The starting design is a nanobody that lays its long CDR3 loop along a strand of ferrous iron transport protein A from Eubacteriales and against the neighbouring helices. Every structure and outcome here is a computed prediction, with nothing measured in an assay.

Target: MQSLWEMKVGESGTVKWMMGNSVVMEFLRRHEIKEGNLIRVFQKGKSGVIAGIGNRRFAIAGEVAERIKI

Starting nanobody: EVQLVESGGGVVQPGRSLRLSCAASGFTFSDYGMHWVRQAPGKGLEWIGNINKGGSTNYNPSLKSLVTISRDDSTNTLYLQMNSLRAEDTAIYYCARVGDSFPYGLVFELDSWGKGTLVTVSS

Predicted complex (target, then binder):
Amino acid sequence: MQSLWEMKVGESGTVKWMMGNSVVMEFLRRHEIKEGNLIRVFQKGKSGVIAGIGNRRFAIAGEVAERIKI
Amino acid sequence: EVQLVESGGGVVQPGRSLRLSCAASGFTFSDYGMHWVRQAPGKGLEWIGNINKGGSTNYNPSLKSLVTISRDDSTNTLYLQMNSLRAEDTAIYYCARVGDSFPYGLVFELDSWGKGTLVTVSS
């Protein structure tokens, strides 16, 4: 089972499920980062990723990205 | 209309320092967090760091010792100081405005971007 944090730059994957702090997860879902949606990693650093849904871009801390399962 | 304009790029020698500026207009700059990102030729975007509206900064750990982000809310200007530049720092540098973000600061939407300023580090 792969998470968003483990994806390589340039890869896309469909979000399978998400788990963690409910407030953070609700924020993600409100912004279309949710089960069933395609997410792409544009950049990866040691502390987080820049990921996208369509033309929208998000900076996501690694500890949050680990909880987004592909 | 939100506008972000980067400047200060150019050709510099390895080992030198460079300060980039990002001029903001069309919104209340002091109410927003800001990010710097870069894109090397033929590569993906790399997050450099951010500064929140209270002035606290976070950096990409691989760049932490080389960069400093600051802001001047009286002039609506975001800055990126880069030191000890290397050829691998050659990139287009962008500033980006944080859109919606949630209280813990763990996820940010980057809803506006500048057109970028090119930095070429060449001996």

Numbering runs sequentially along each chain and follows no antibody scheme. Binder Leu106, Phe108 and Leu110 make main-chain hydrogen bonds with target Ala61, Ala59 and Arg57, respectively, much like an added strand. Between them, binder Val107 rests on target Phe27, Leu28 and Ile60. Binder Asp100 and Phe102 lie along the helix carrying target Val23, Phe27 and His31, while framework Glu46, Trp47 and Pro61 meet target Gln43, Ile50 and Lys46.

The first mutant, E109D, is predicted to be harmful. Binder Glu109 lies against target Phe58 and forms a salt bridge with Arg56. Aspartate keeps the charge on a shorter arm, so reach may be the problem, but the mutant has no reliable docked structure in which to check.

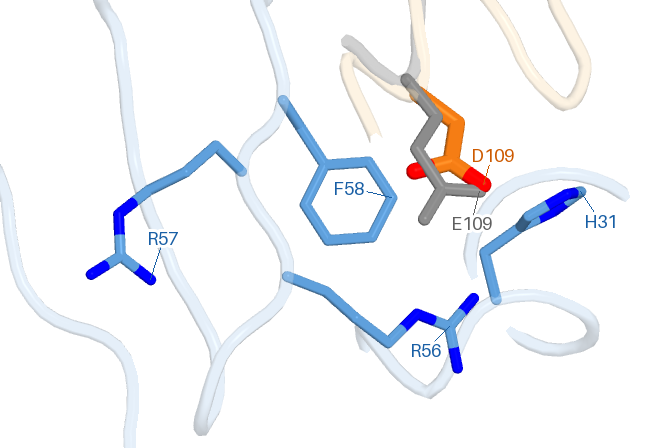
E109D near target His31, Arg56, Arg57 and Phe58, with the old side chain gray, the new one orange and target residues blue. Throughout, dashed lines are the polar contacts of just the one model drawn; some don't hold up in repeat predictions, and the text doesn't count them.

S101Y is inferior to the starting design by the score. Binder Ser101 only grazes target Phe27. A tyrosine could in principle stack on that ring, yet with it the nanobody can no longer be placed with confidence.

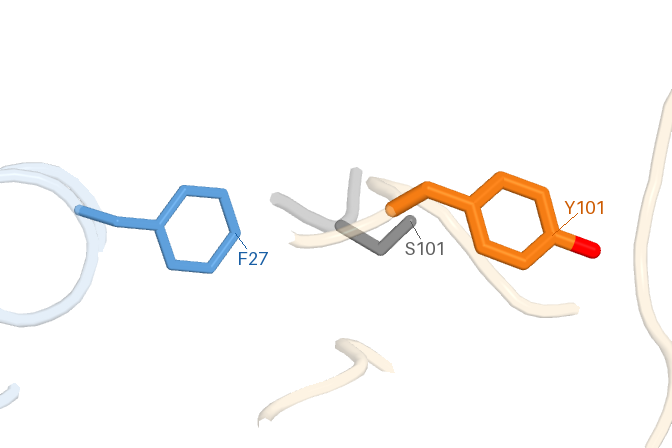
S101Y beside target Phe27.

S101M is predicted to diminish binding as well. Methionine is more flexible than tyrosine, but it too leaves the binding mode uncertain, which suggests that this part of the loop accommodates bulk poorly. The starting design remains the current lead.

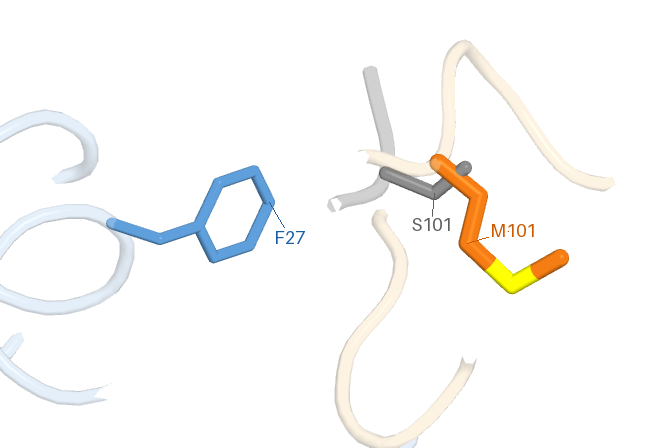
S101M beside target Phe27.

F102D is predicted to boost binding and becomes the current lead. Binder Phe102 covers target Val23 and Phe27, whereas the aspartate keeps only Phe27. Binder Pro103 and Tyr104 now take over target Val23, and framework Val37 reaches target Ile50. Removing the ring plausibly lets the neighbouring residues settle onto the helix.

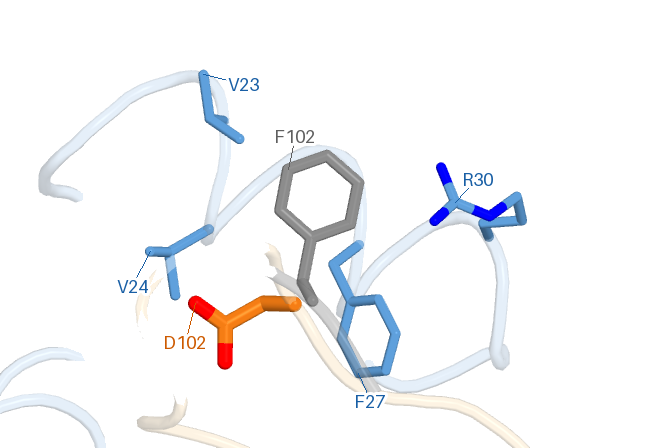
F102D with target Val23, Val24, Phe27 and Arg30.

Added to that design, F108H is expected to enhance affinity greatly and is carried forward. The main-chain hydrogen bond to target Ala59 survives, while the phenylalanine's packing against that residue disappears. A smaller, more polar ring may sit more comfortably over the paired strands, although the contacts alone do not explain so large a gain.

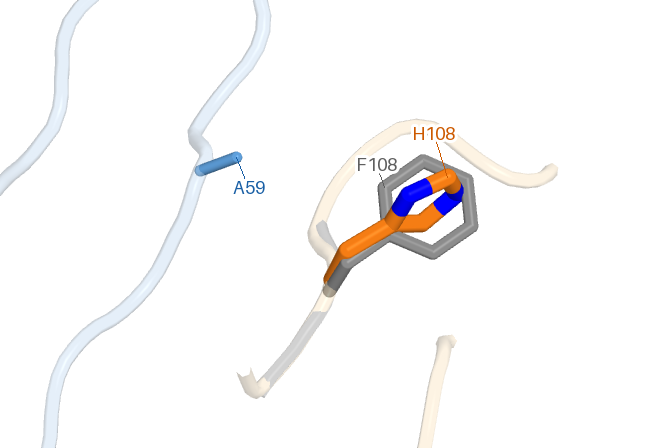
F108H next to target Ala59.

S101G+D102S is far inferior by the score. Both new residues meet target Phe27 much as the old ones do, but binder Tyr104 lets go of target Val23 and Val24. Glycine's flexibility or the missing carboxylate could unsettle the loop tip, and this mutant cannot separate the two.

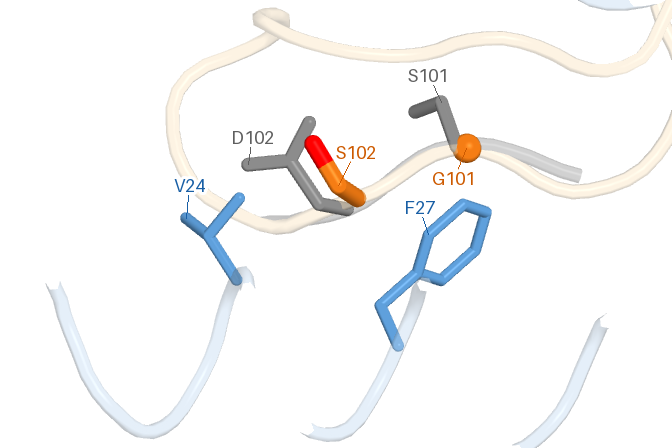
S101G+D102S with target Val24 and Phe27.

S101A+D102T is expected to reduce affinity. Binder Ala101 brushes target Phe27 as the serine does, and Thr102 adds target Val24 to its contact with Phe27. Binder Tyr104 again loses target Val23 and Val24, so the threonine's new contact looks like poor compensation for the tyrosine's cover of this hydrophobic patch.

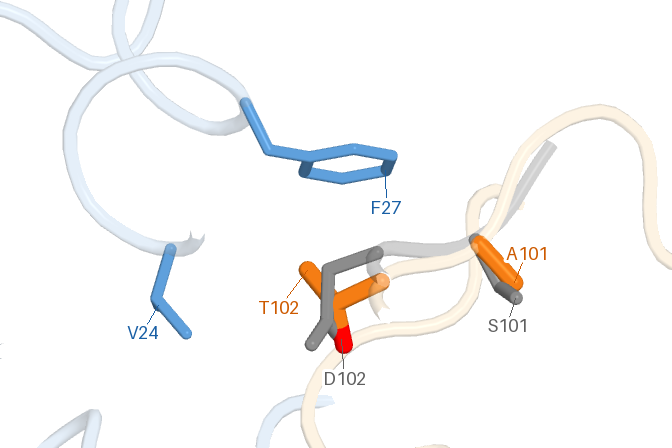
S101A+D102T with target Val24 and Phe27.

S101G+V107I is predicted to be very harmful. In the current lead, binder Val107 nestles among target Phe27, Leu28, Phe58, Ile60 and Val64. Isoleucine, though larger, loses Ile60, as if it cannot seat as deeply. Binder His108 gains packing on target Ala59, and framework Val37 leaves target Ile50. Gly101 still skims target Phe27 but may share the blame.

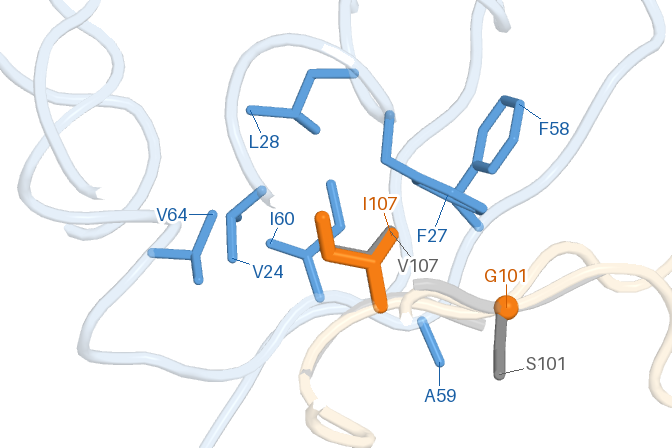
S101G+V107I among target Phe27, Leu28, Phe58, Ile60 and Val64.

With Y104R+L110N, binding is predicted to diminish sharply. Binder Arg104 keeps target Val24 but gives up Val23, and a charged side chain is an unlikely match for these valines. Asn110 retains the backbone bond to target Arg57 and also leans on that residue. The framework fares badly: binder Val37 and Trp113 part from target Ile50 and Arg57, and binder Leu45 loses a main-chain hydrogen bond to target Phe42. Either replacement could be responsible.

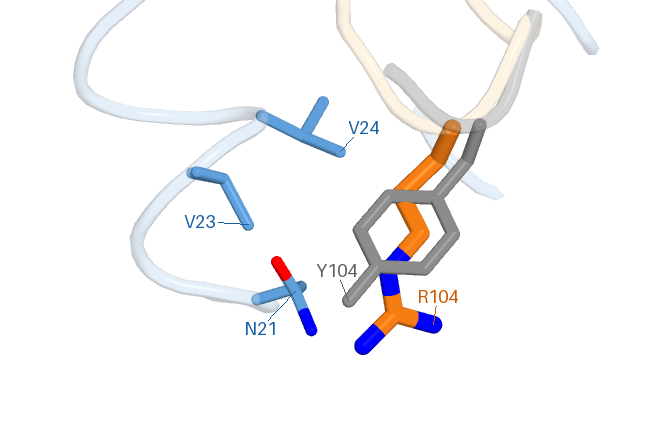
Y104R with target Asn21, Val23 and Val24.

L106N is inferior to the current lead by the score. Binder Leu106 lies across target Ala61, Glu63 and Val64. Asparagine preserves the backbone bond to Ala61 but loses Glu63, and the adjacent binder Val107 slips off target Val64. The leucine's nonpolar bulk probably helps to seat this end of the strand.

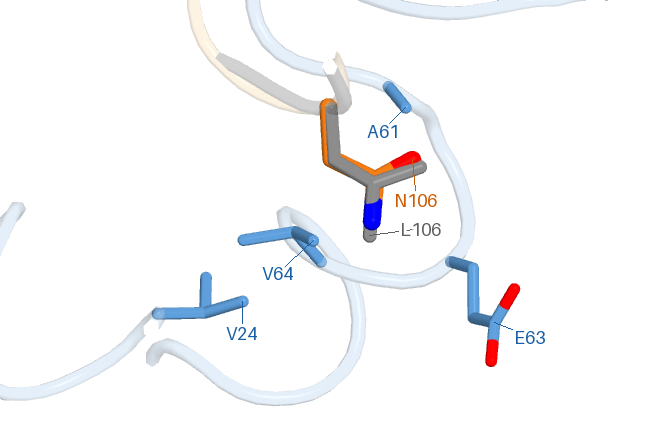
L106N with target Val24, Ala61, Glu63 and Val64.

D100G+E109D is predicted to be harmless but brings no gain, so it is not kept. Glycine gives up binder Asp100's hydrogen bond and packing with target His31 and scarcely reaches Phe27. Binder Glu109 by now contacts only target Phe58, and Asp109 adds His31 and a salt bridge to Arg56. At the loop tip, Asp102 gains target Val24 while Tyr104 loses target Val23. A loss at position 100 may be cancelling a gain at 109.

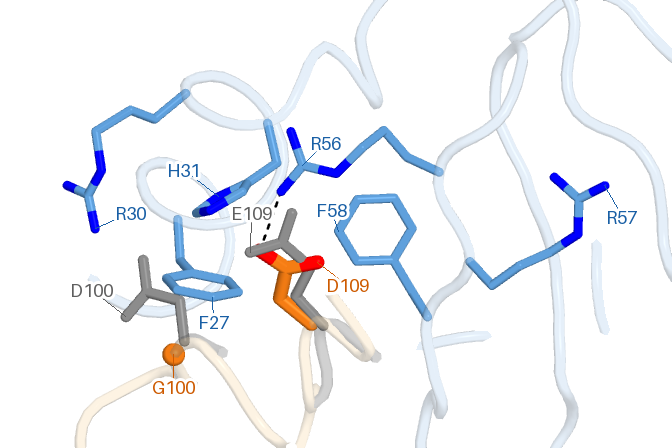
D100G+E109D with target Phe27, His31, Arg56 and Phe58.

D100R is expected to reduce affinity. The arginine still lies against target Phe27 and His31, but the hydrogen bond to His31 is gone, and binder Val107 loses target Val64. Putting a positive charge near target Arg30 may add to the cost.

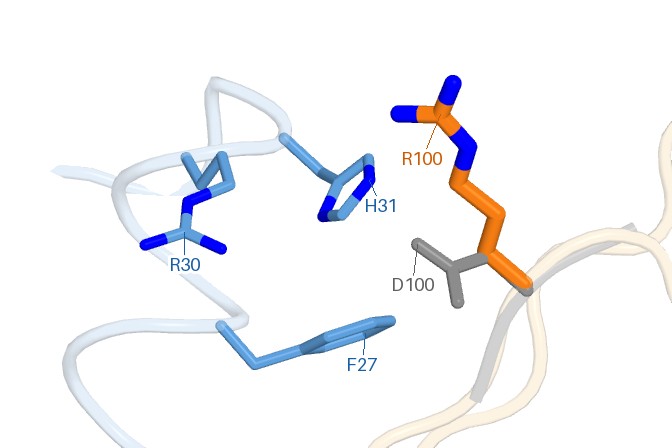
D100R with target Phe27, Arg30 and His31.

By the score, H108F+L110F is far inferior. The backbone pairing holds, and the rings add packing, binder Phe108 on target Ala59 and binder Phe110 on target Arg57 and Ala59. Meanwhile binder Val37 and Val107 lose target Ile50 and Val64, as though the extra bulk props the surfaces apart. The pair also undoes the helpful F108H, so the share due to Phe110 is unclear here.

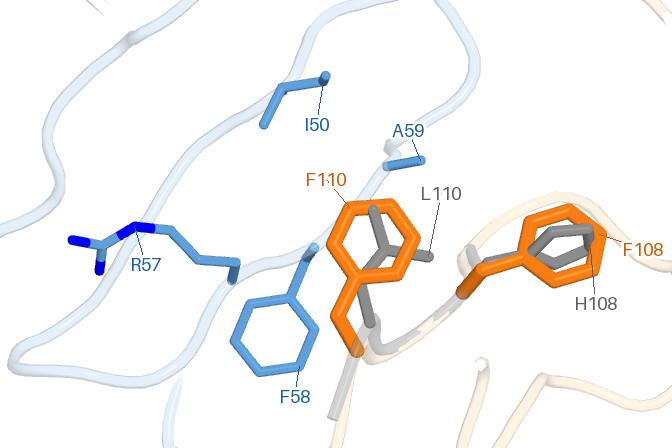
H108F+L110F with target Ile50, Arg57, Phe58 and Ala59.

L106I+V107K is predicted to diminish binding severely, and no dependable complex emerges. Lysine would bring a charge into the hydrophobic hollow around target Leu28, Phe58 and Ile60 that binder Val107 fills. That seems the likelier cause, though a beta-branched isoleucine could also disturb the leucine's fit against target Ala61, Glu63 and Val64.

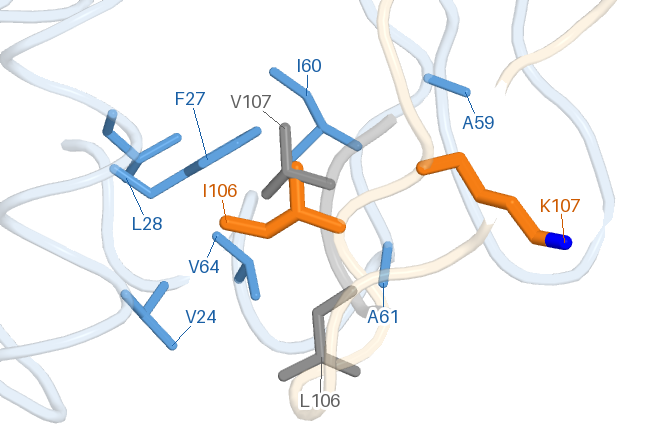
L106I+V107K with target Phe27, Leu28, Ile60, Ala61 and Val64.

Y32H+E109D is predicted to be helpful, and both replacements join F102D and F108H in the current lead. Binder position 32, in CDR1, makes no lasting contact with the target as either residue. Asp109 keeps target Phe58 and adds His31, this time without a salt bridge to Arg56. The shorter acid may fit better in the altered loop, but an indirect effect of His32 is also possible. Since E109D alone is unfavorable in the starting design, its value seems to depend on its surroundings.

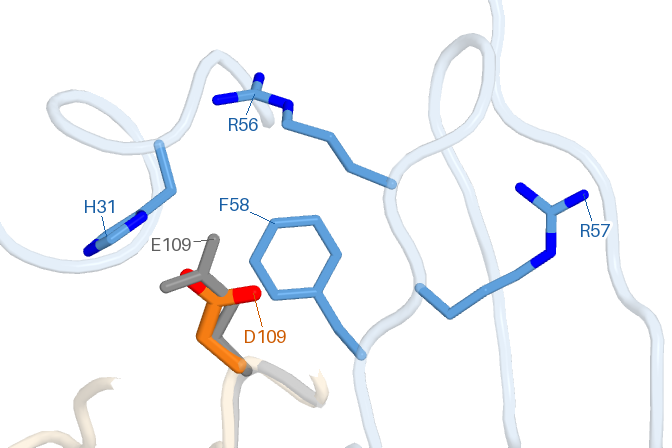
E109D with target His31, Arg56, Arg57 and Phe58.

D100V is inferior to this new lead by the score. Valine maintains contact with target Phe27 and His31 but has no side-chain group to hydrogen bond with the histidine. Binder Asp109 also loses target His31, and Val107 loses target Val64. As with arginine, packing alone apparently does not replace the aspartate's polar contact.

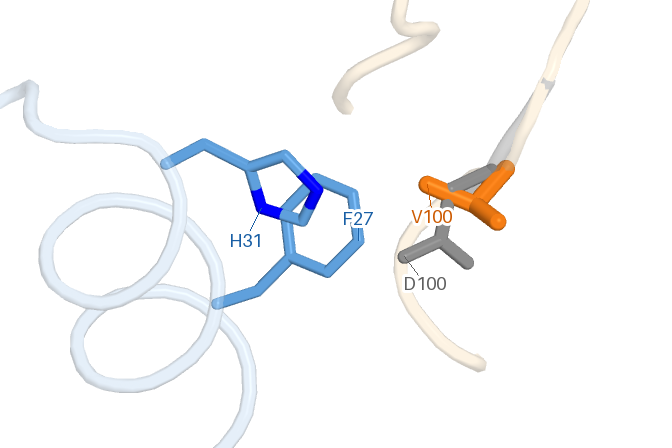
D100V beside target Phe27 and His31.

D100R+H108V is expected to reduce affinity substantially. Binder Arg100 again lacks the hydrogen bond to target His31, while Val108 keeps the main-chain bond to target Ala59. Binder Asp109 and Leu110 lose their packing on target His31 and Arg57. The drop is larger than for D100R alone, hinting that valine is a poor substitute for histidine, although the two mutants come from different leads.

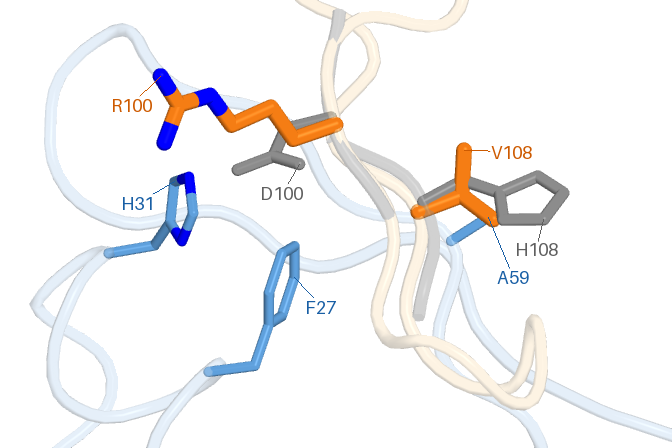
D100R+H108V with target Phe27, His31 and Ala59.

L110F on its own is predicted to be very harmful. Binder Leu110 pairs with the backbone of target Arg57 and rests against that residue. Phenylalanine does the same and spreads onto target Ile50 and Ala59, with binder His108 also closing on Ala59. Framework Val37, however, loses target Ile50. The ring seems to compete for the framework's place, so its added contacts may reflect crowding.

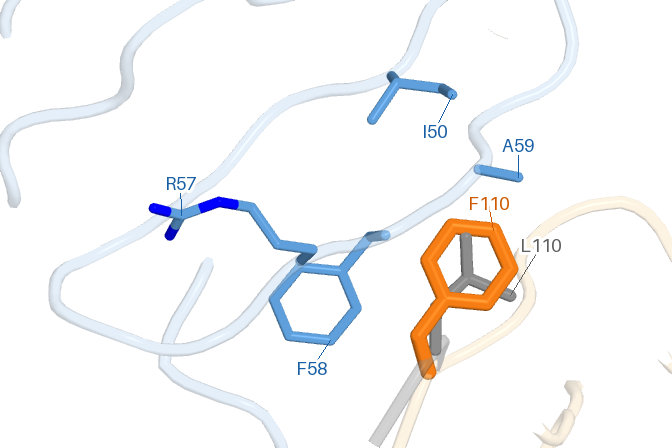
L110F with target Ile50, Arg57, Phe58 and Ala59.

D102T is predicted to diminish binding markedly. Threonine keeps target Phe27 and adds Val24, and binder Asp100 gains a salt bridge to target Arg30, yet binder Tyr104 comes away from target Val23 and Val24. That loss accompanies every mutant with serine or threonine at 102, and here it occurs with Ser101 intact. Asp102 therefore probably helps hold the loop in a shape that presents the tyrosine to the helix.

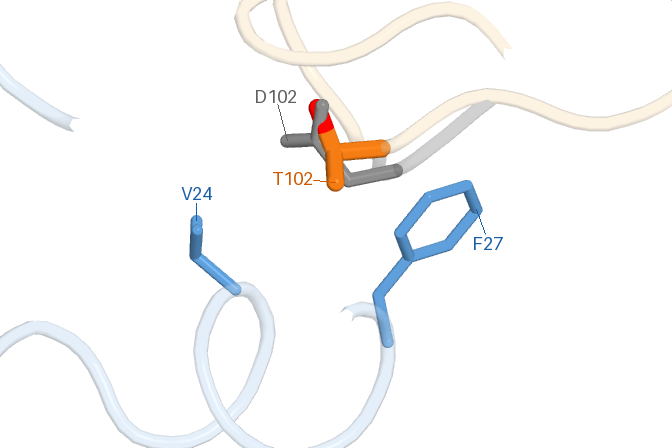
D102T beside target Val24 and Phe27.

The best design overall is Y32H+F102D+F108H+E109D. It is far superior to the starting nanobody by the score, and its interface is predicted with confidence.

Final nanobody: EVQLVESGGGVVQPGRSLRLSCAASGFTFSDHGMHWVRQAPGKGLEWIGNINKGGSTNYNPSLKSLVTISRDDSTNTLYLQMNSLRAEDTAIYYCARVGDSDPYGLVHDLDSWGKGTLVTVSS

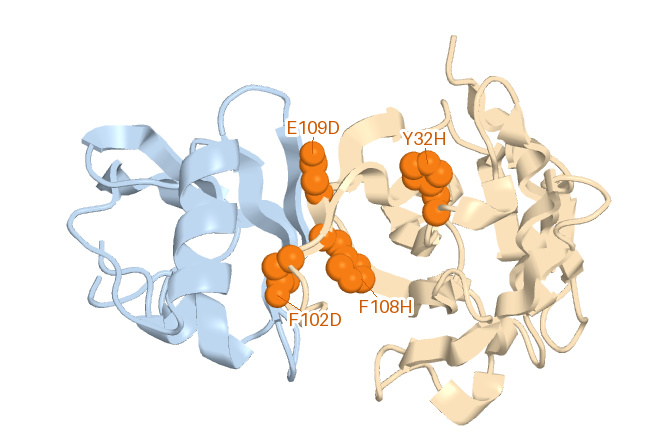
The whole final complex, with the target pale blue, the binder pale orange and the side chains that differ from the start as orange spheres.

For this target, the predictions favor a CDR3 whose backbone at positions 106, 108 and 110 pairs with target Ala61, Ala59 and Arg57, with a compact hydrophobic Val107 filling the hollow between strand and helices. They prefer leucine at binder 106 and 110, and histidine over phenylalanine at 108. Framework Val37, Leu45, Trp47 and Trp113 complete the interface on target Phe42, Gln43, Ile50 and Arg57.

Along the helix, they favor binder Asp100 hydrogen bonded to target His31, a small Ser101, and Asp102 beside target Phe27, with binder Pro103 and Tyr104 covering the patch formed by target Val23 and Val24. Binder Asp109 suits target His31 and Phe58, although its predicted benefit appears only in the altered loop and together with His32.

The changes to avoid are bulk at binder 101, phenylalanine at 102, 108 or 110, threonine at 102, arginine or valine at 100, and a polar asparagine at 106. Larger or charged residues at 107 and arginine at 104 also look unfavorable, on the weaker evidence of paired replacements. A side chain that gains contacts of its own is often still disfavored when Tyr104 or the framework loses its seat on the target.